# Shaping a nanobody against a BrnT family toxin

The target is a BrnT family toxin from bacteria of the Terrabacteria group. The site the nanobody addresses spans helices, strands and loops, and mixes charged side chains with hydrophobic ones.

Target sequence: MVYTDIQQWRCLVYIESLEIDDHILDKIETKHGITFEEVEEACLSDRRHIRRSREGLYKLFSQTAAGRYVLVVLVYLGSGNWKVVTAREMTDMERRLYSKATGGE

Starting nanobody: QVQLVESGGGLVQAGDSLRLSCAASGRTSDIIVLGWFRQAPGKERERVASIYIGGPPPDYADSVKGRFTISRDNAKRTLYLQMNTLKPEDTAVYYCAALDDYDTDYWGQGTQVTVSS

All structures and outcomes here are computed rather than measured, so every effect on binding is a prediction. Residues are numbered sequentially along each chain, without an antibody numbering scheme.

In the starting model, the nanobody's CDR1 loop reaches target K27 and K31, CDR2 lies against target E55, L57, V75 and K83, and CDR3 meets target R54, T86, R88 and T91. Each swap is made in the working design, the best nanobody so far, and is judged against it.

## Y52M

Q: What happens when Y52 in CDR2 becomes methionine?

A: The design ranks far lower. Y52 hydrogen-bonds to the backbone of target E55 and rests against target E55, L57 and V75. With methionine, the nanobody cannot be placed reliably, which suggests that a flexible hydrophobic chain is a poor substitute for the ring and its hydroxyl.

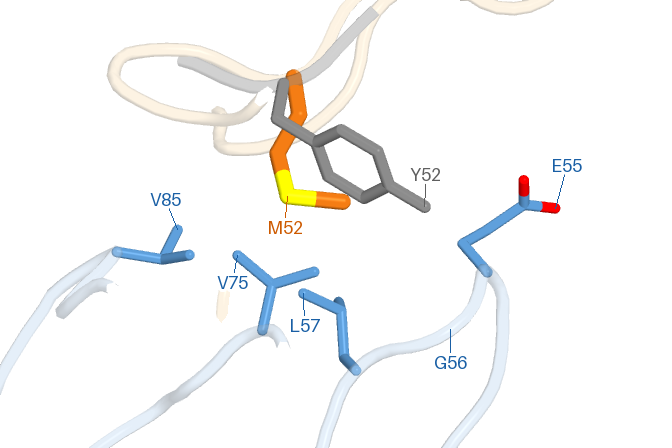
Y52M is shown with the old side chain in gray, the new one in orange, and target E55, L57, V75 and V85 in blue. Each close-up shows one of several predicted models, with close polar atoms joined by dashes; a bond that most other predictions lack is treated as absent in the text.

## D101W

Q: How does tryptophan fare in place of D101 in CDR3?

A: It ranks far lower. D101 lies against target T86 and makes a backbone hydrogen bond to target R88. The variant has no dependable bound model, perhaps because the large indole fits poorly where a small acid sits.

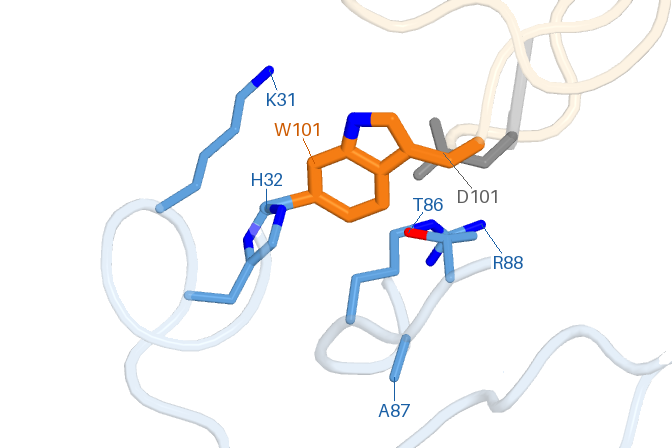
D101W is shown with target K31, H32, T86 and R88.

## D103A

Q: What comes of trimming D103 in CDR3 to alanine?

A: The result ranks far lower. D103 holds target R54 through a salt bridge and a backbone hydrogen bond. Alanine gives up the charge and offers little surface in return, which may be why the modelled complex becomes uncertain.

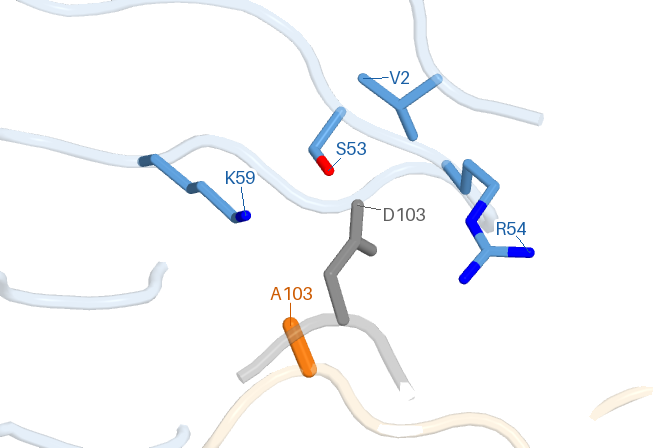
D103A is laid onto the earlier design's pose, beside target S53, R54 and K59.

## D30P

Q: What does proline do at D30 in CDR1?

A: This design ranks far lower. D30 forms a salt bridge with target K31, whereas the variant yields no trustworthy arrangement. Proline both removes the charge and constrains the backbone, and either could be responsible.

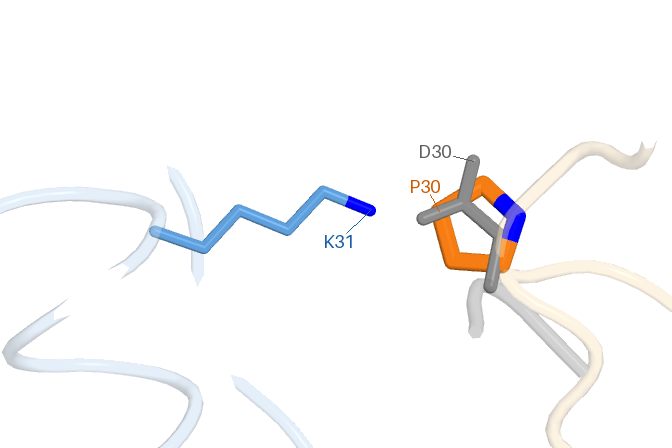
D30P appears next to target K31.

## Y52F

Q: What if Y52 in CDR2 becomes phenylalanine?

A: The design ranks far lower. Phenylalanine keeps the ring that lies on target L57 and V75, yet its placement is unreliable. Since methionine also lacks the hydroxyl, the hydrogen bond to the backbone of target E55 probably matters.

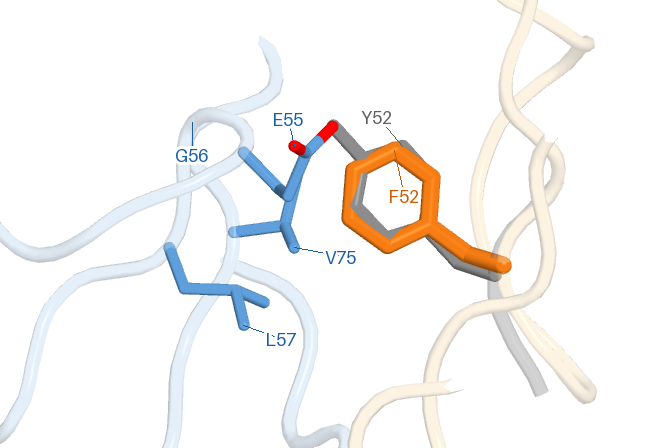
Y52F is drawn among target E55, G56, L57 and V75.

## G54D

Q: How does aspartate compare with G54 in CDR2?

A: It ranks about the same. A backbone hydrogen bond to target K83 gives way to packing against target H23 and I24, while binder V33 loses touch with target L57. Gains and losses seem to cancel, and the swap is not kept.

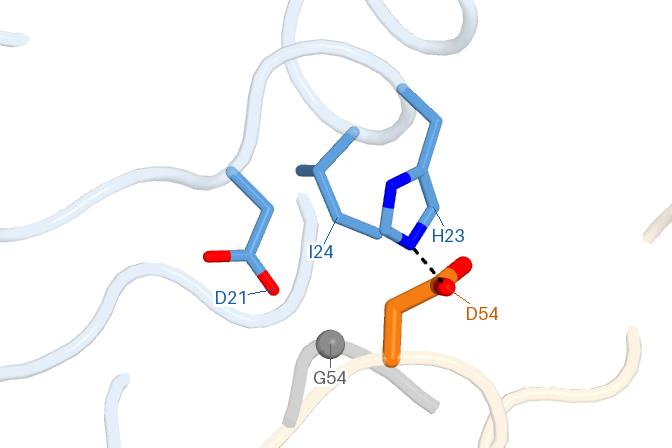
G54D is shown near target D21, H23 and I24.

## D103G

Q: What follows from swapping D103 in CDR3 for glycine?

A: The design ranks far lower. No side chain remains to pair with target R54, and no clear binding mode emerges. As with alanine, the likely trouble is that a contact is removed with nothing to replace it.

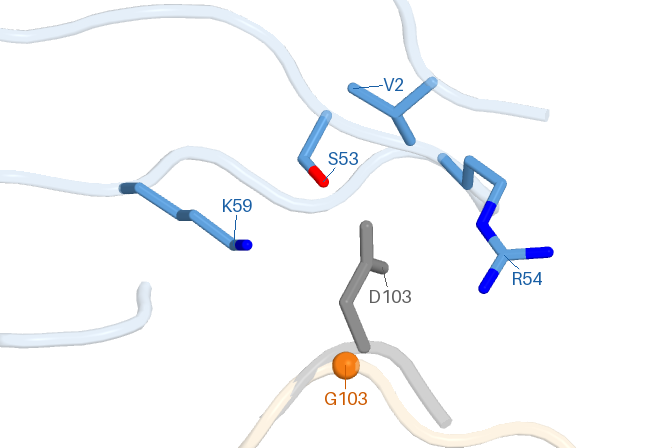
D103G is overlaid on the earlier design's pose, with target S53, R54 and K59.

## G55W

Q: Where does tryptophan at G55 in CDR2 leave the design?

A: It ranks lower. Like the glycine, tryptophan only grazes target D21 and K83, so its bulk adds no real packing. Elsewhere, binder S29 loses its hydrogen bond to target K31, which may contribute to the drop.

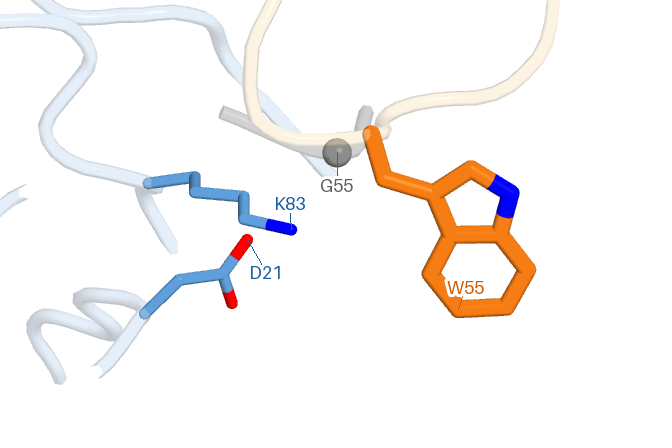
G55W appears with target D21 and K83.

## D105E

Q: What is the effect of lengthening D105 in CDR3 to glutamate?

A: The design ranks far lower. D105 forms a salt bridge with target R54, and although glutamate keeps the charge, the complex can no longer be modelled with confidence. The position may depend on aspartate's shorter reach.

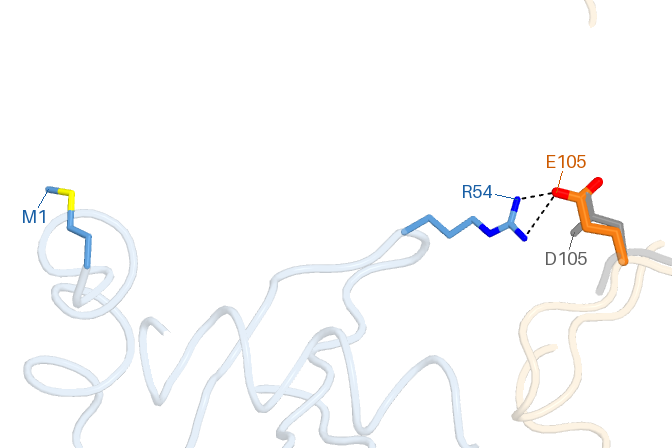
D105E is drawn beside target M1 and R54.

## S29Y

Q: How does the design respond to tyrosine at S29 in CDR1?

A: Its rank is essentially unchanged. Tyrosine keeps the backbone hydrogen bond to target K27 and trades serine's hydrogen bond to target K31 for packing along both lysines. Binder G55 gains a backbone hydrogen bond to target K83, while binder Y52 stops leaning on target E55. The swap is not carried forward.

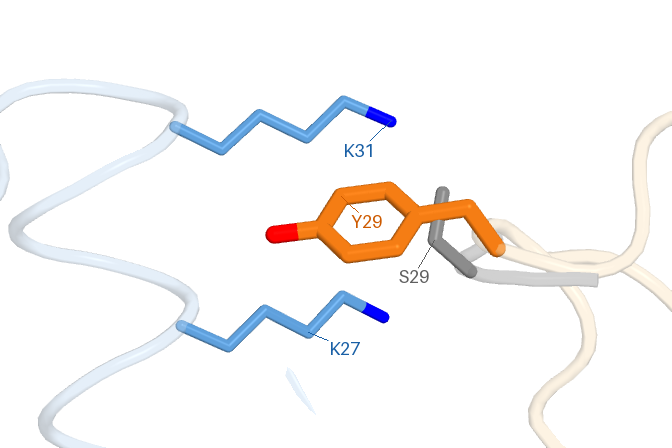
S29Y is shown with target K27 and K31.

## V33K

Q: What happens with lysine in place of V33 in CDR1?

A: The design ranks far lower. Valine nestles against target E55 and L57. Lysine could in principle pair with that glutamate, but no credible complex results, so a long charged chain may not fit here.

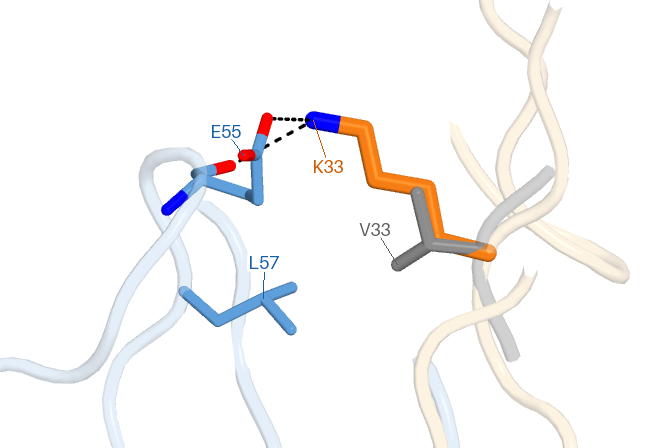
V33K appears beside target E55 and L57.

## L99D

Q: And if L99 in CDR3 becomes aspartate?

A: That design ranks far lower. L99 only brushes target R54, E55 and L57, and the variant's position on the target is uncertain. Such light contacts do not explain the loss, though leucine might help support the nanobody's own loop.

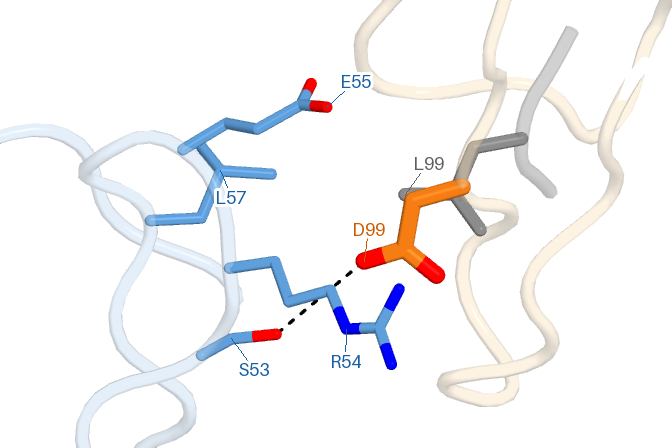
L99D is drawn with target S53, R54, E55 and L57.

## D103Y

Q: What does tyrosine do in place of D103 in CDR3?

A: The design ranks higher, and D103Y enters the working design. The salt bridge and backbone hydrogen bond to target R54 are replaced by packing against target L57 and K59. Binder D101 gains a salt bridge with target K27 and a hydrogen bond to target H32, while binder Y52 loses contact with target V75.

An acid is therefore not required at this position. Unlike alanine or glycine, tyrosine offers a broad face to a leucine and the hydrocarbon stem of a lysine, which plausibly more than repays the lost charge.

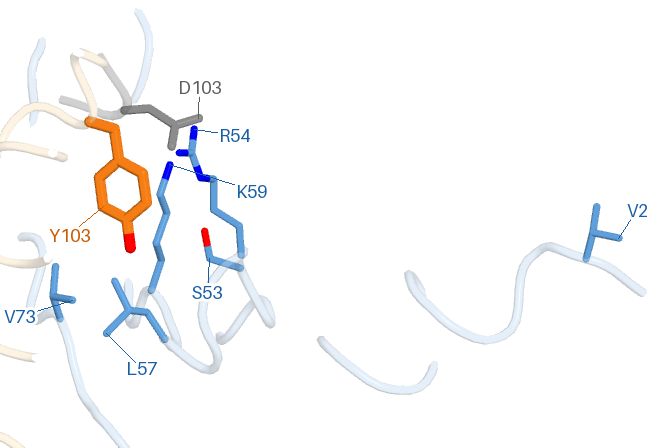
D103Y is shown among target S53, R54, L57, K59 and V73.

## Y102D

Q: How does aspartate fare at Y102 in CDR3?

A: It ranks far lower. Y102 lies against target R88 and T91, and without it the bound arrangement is in doubt. An acid might seem a natural partner for arginine, but the ring's packing appears to be worth more.

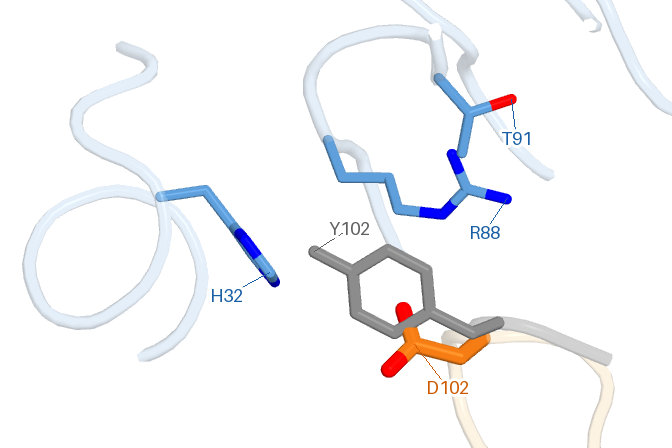
Y102D appears with target H32, R88 and T91.

## D105W

Q: What comes of swapping D105 in CDR3 for tryptophan?

A: The design ranks far lower. The salt bridge with target R54 disappears, and tryptophan settles against target E55, which loses its hydrogen bond from binder S50 and its packing with binder Y52. New contacts, including binder P56 with target L77 and binder Y103 with target V73, do not compensate. Together with D105E, this suggests that both charge and size matter here.

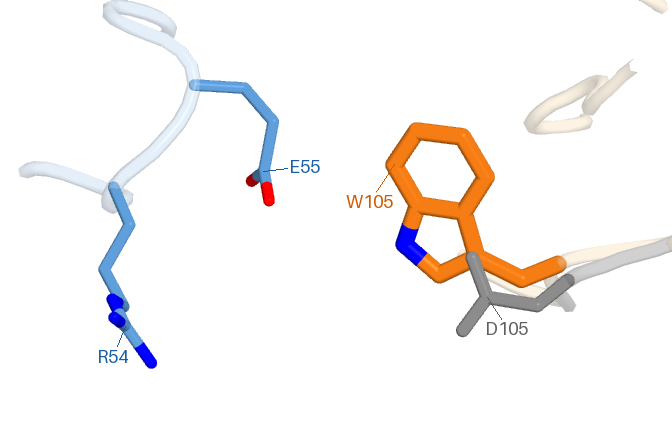
D105W is drawn next to target R54 and E55.

## P56A

Q: What happens when P56 in CDR2 becomes alanine?

A: The design ranks far higher, so P56A joins D103Y in the working design. Alanine touches target V75 just as proline does, and the differences lie elsewhere. Binder framework residues F37 and R47 now press against target E55, and binder Y52 shifts its packing from target E55 back to V75. Binder D101 loses its salt bridge with target K27.

Removing proline's backbone constraint may let CDR2 settle differently and bring the framework closer to the target.

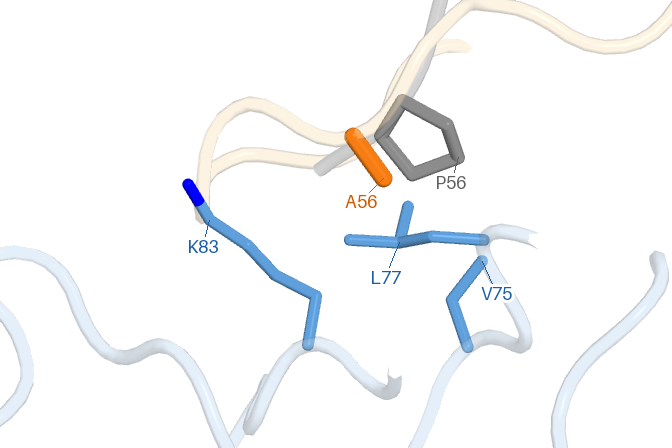
P56A is shown beside target V75, L77 and K83.

## G54Y

Q: How does tyrosine compare with G54 in CDR2?

A: It ranks far lower. The backbone hydrogen bond to target K83 survives, and the ring adds contact with target V85. However, binder F37 and R47 leave target E55, and binder Y52 leaves target V75, undoing the contacts gained with P56A. Binder V33 and Y52 lean on target E55 instead. Since aspartate is tolerated here in the starting design, the larger ring may be shifting how the nanobody sits.

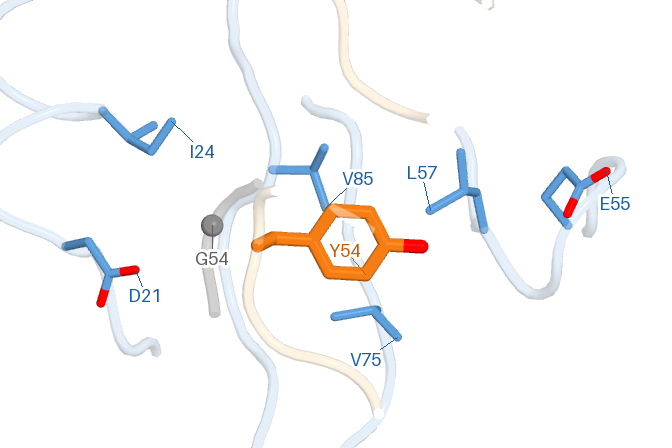
G54Y appears among target I24, E55, L57, V75 and V85.

## L99R

Q: What is the effect of arginine at L99 in CDR3?

A: The design ranks lower. Leucine only skims target R54 and L57, whereas arginine brings a positive charge close to target R54, where repulsion is likely. Binder Y103 loses its packing against that arginine, binder V33 parts from target L57, and binder G54 loses its hydrogen bond to target K83. Gains such as a backbone hydrogen bond from binder I53 to target H23 do not make up the difference.

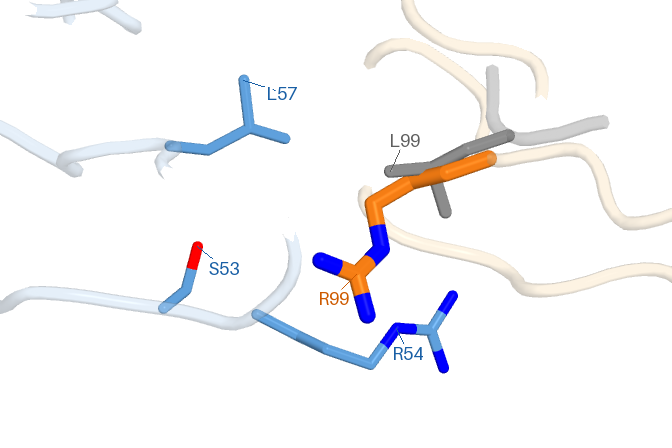
L99R is drawn with target S53, R54 and L57.

## The design with P56A and D103Y

The best design overall carries P56A and D103Y. It ranks far higher than the start, and its interface is predicted with confidence.

Final nanobody: QVQLVESGGGLVQAGDSLRLSCAASGRTSDIIVLGWFRQAPGKERERVASIYIGGAPPDYADSVKGRFTISRDNAKRTLYLQMNTLKPEDTAVYYCAALDDYYTDYWGQGTQVTVSS

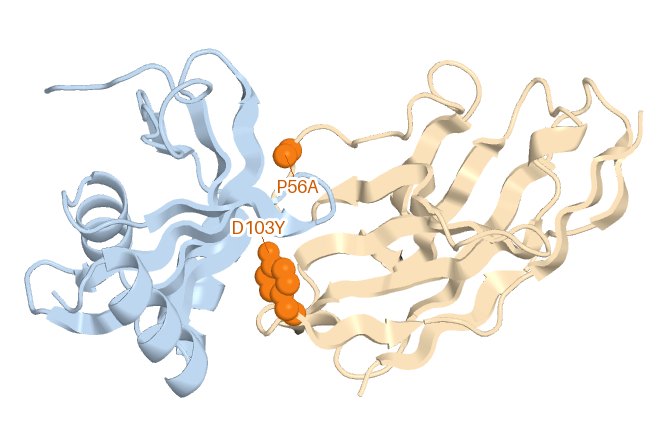
The whole final complex shows the target in pale blue and the binder in pale orange, with the P56A and D103Y side chains as orange spheres.

## What this target wants from a binder

The predictions favor short acids facing the target's basic residues. Binder D30 and D101 pair with target K31, and binder D105 pairs with target R54. Binder D101 also hydrogen-bonds to target H32 and, through the backbone, to target R88.

They also favor tyrosine at binder positions 52, 102 and 103. Y52 covers target L57 and V75 while bonding to the backbone of target E55. Y102 lies on target H32, R88 and T91. Y103 rests on target R54, L57 and K59 and hydrogen-bonds to target S53.

Around these, the models prefer compact residues: binder I32 against target V85 and T86, binder V33 against target L57, and binder S50 bonded to target E55, which framework F37 and R47 also contact. The binder's CDR2 does well with small residues, namely G54, G55 and A56.

The predictions argue against bulky rings at binder positions 54, 55, 101 and 105, proline at 30 or 56, lysine at 33, and either charge at 99. They also disfavor removing the hydroxyl of Y52, exchanging Y102 for an acid, lengthening D105, or shrinking position 103 to alanine or glycine.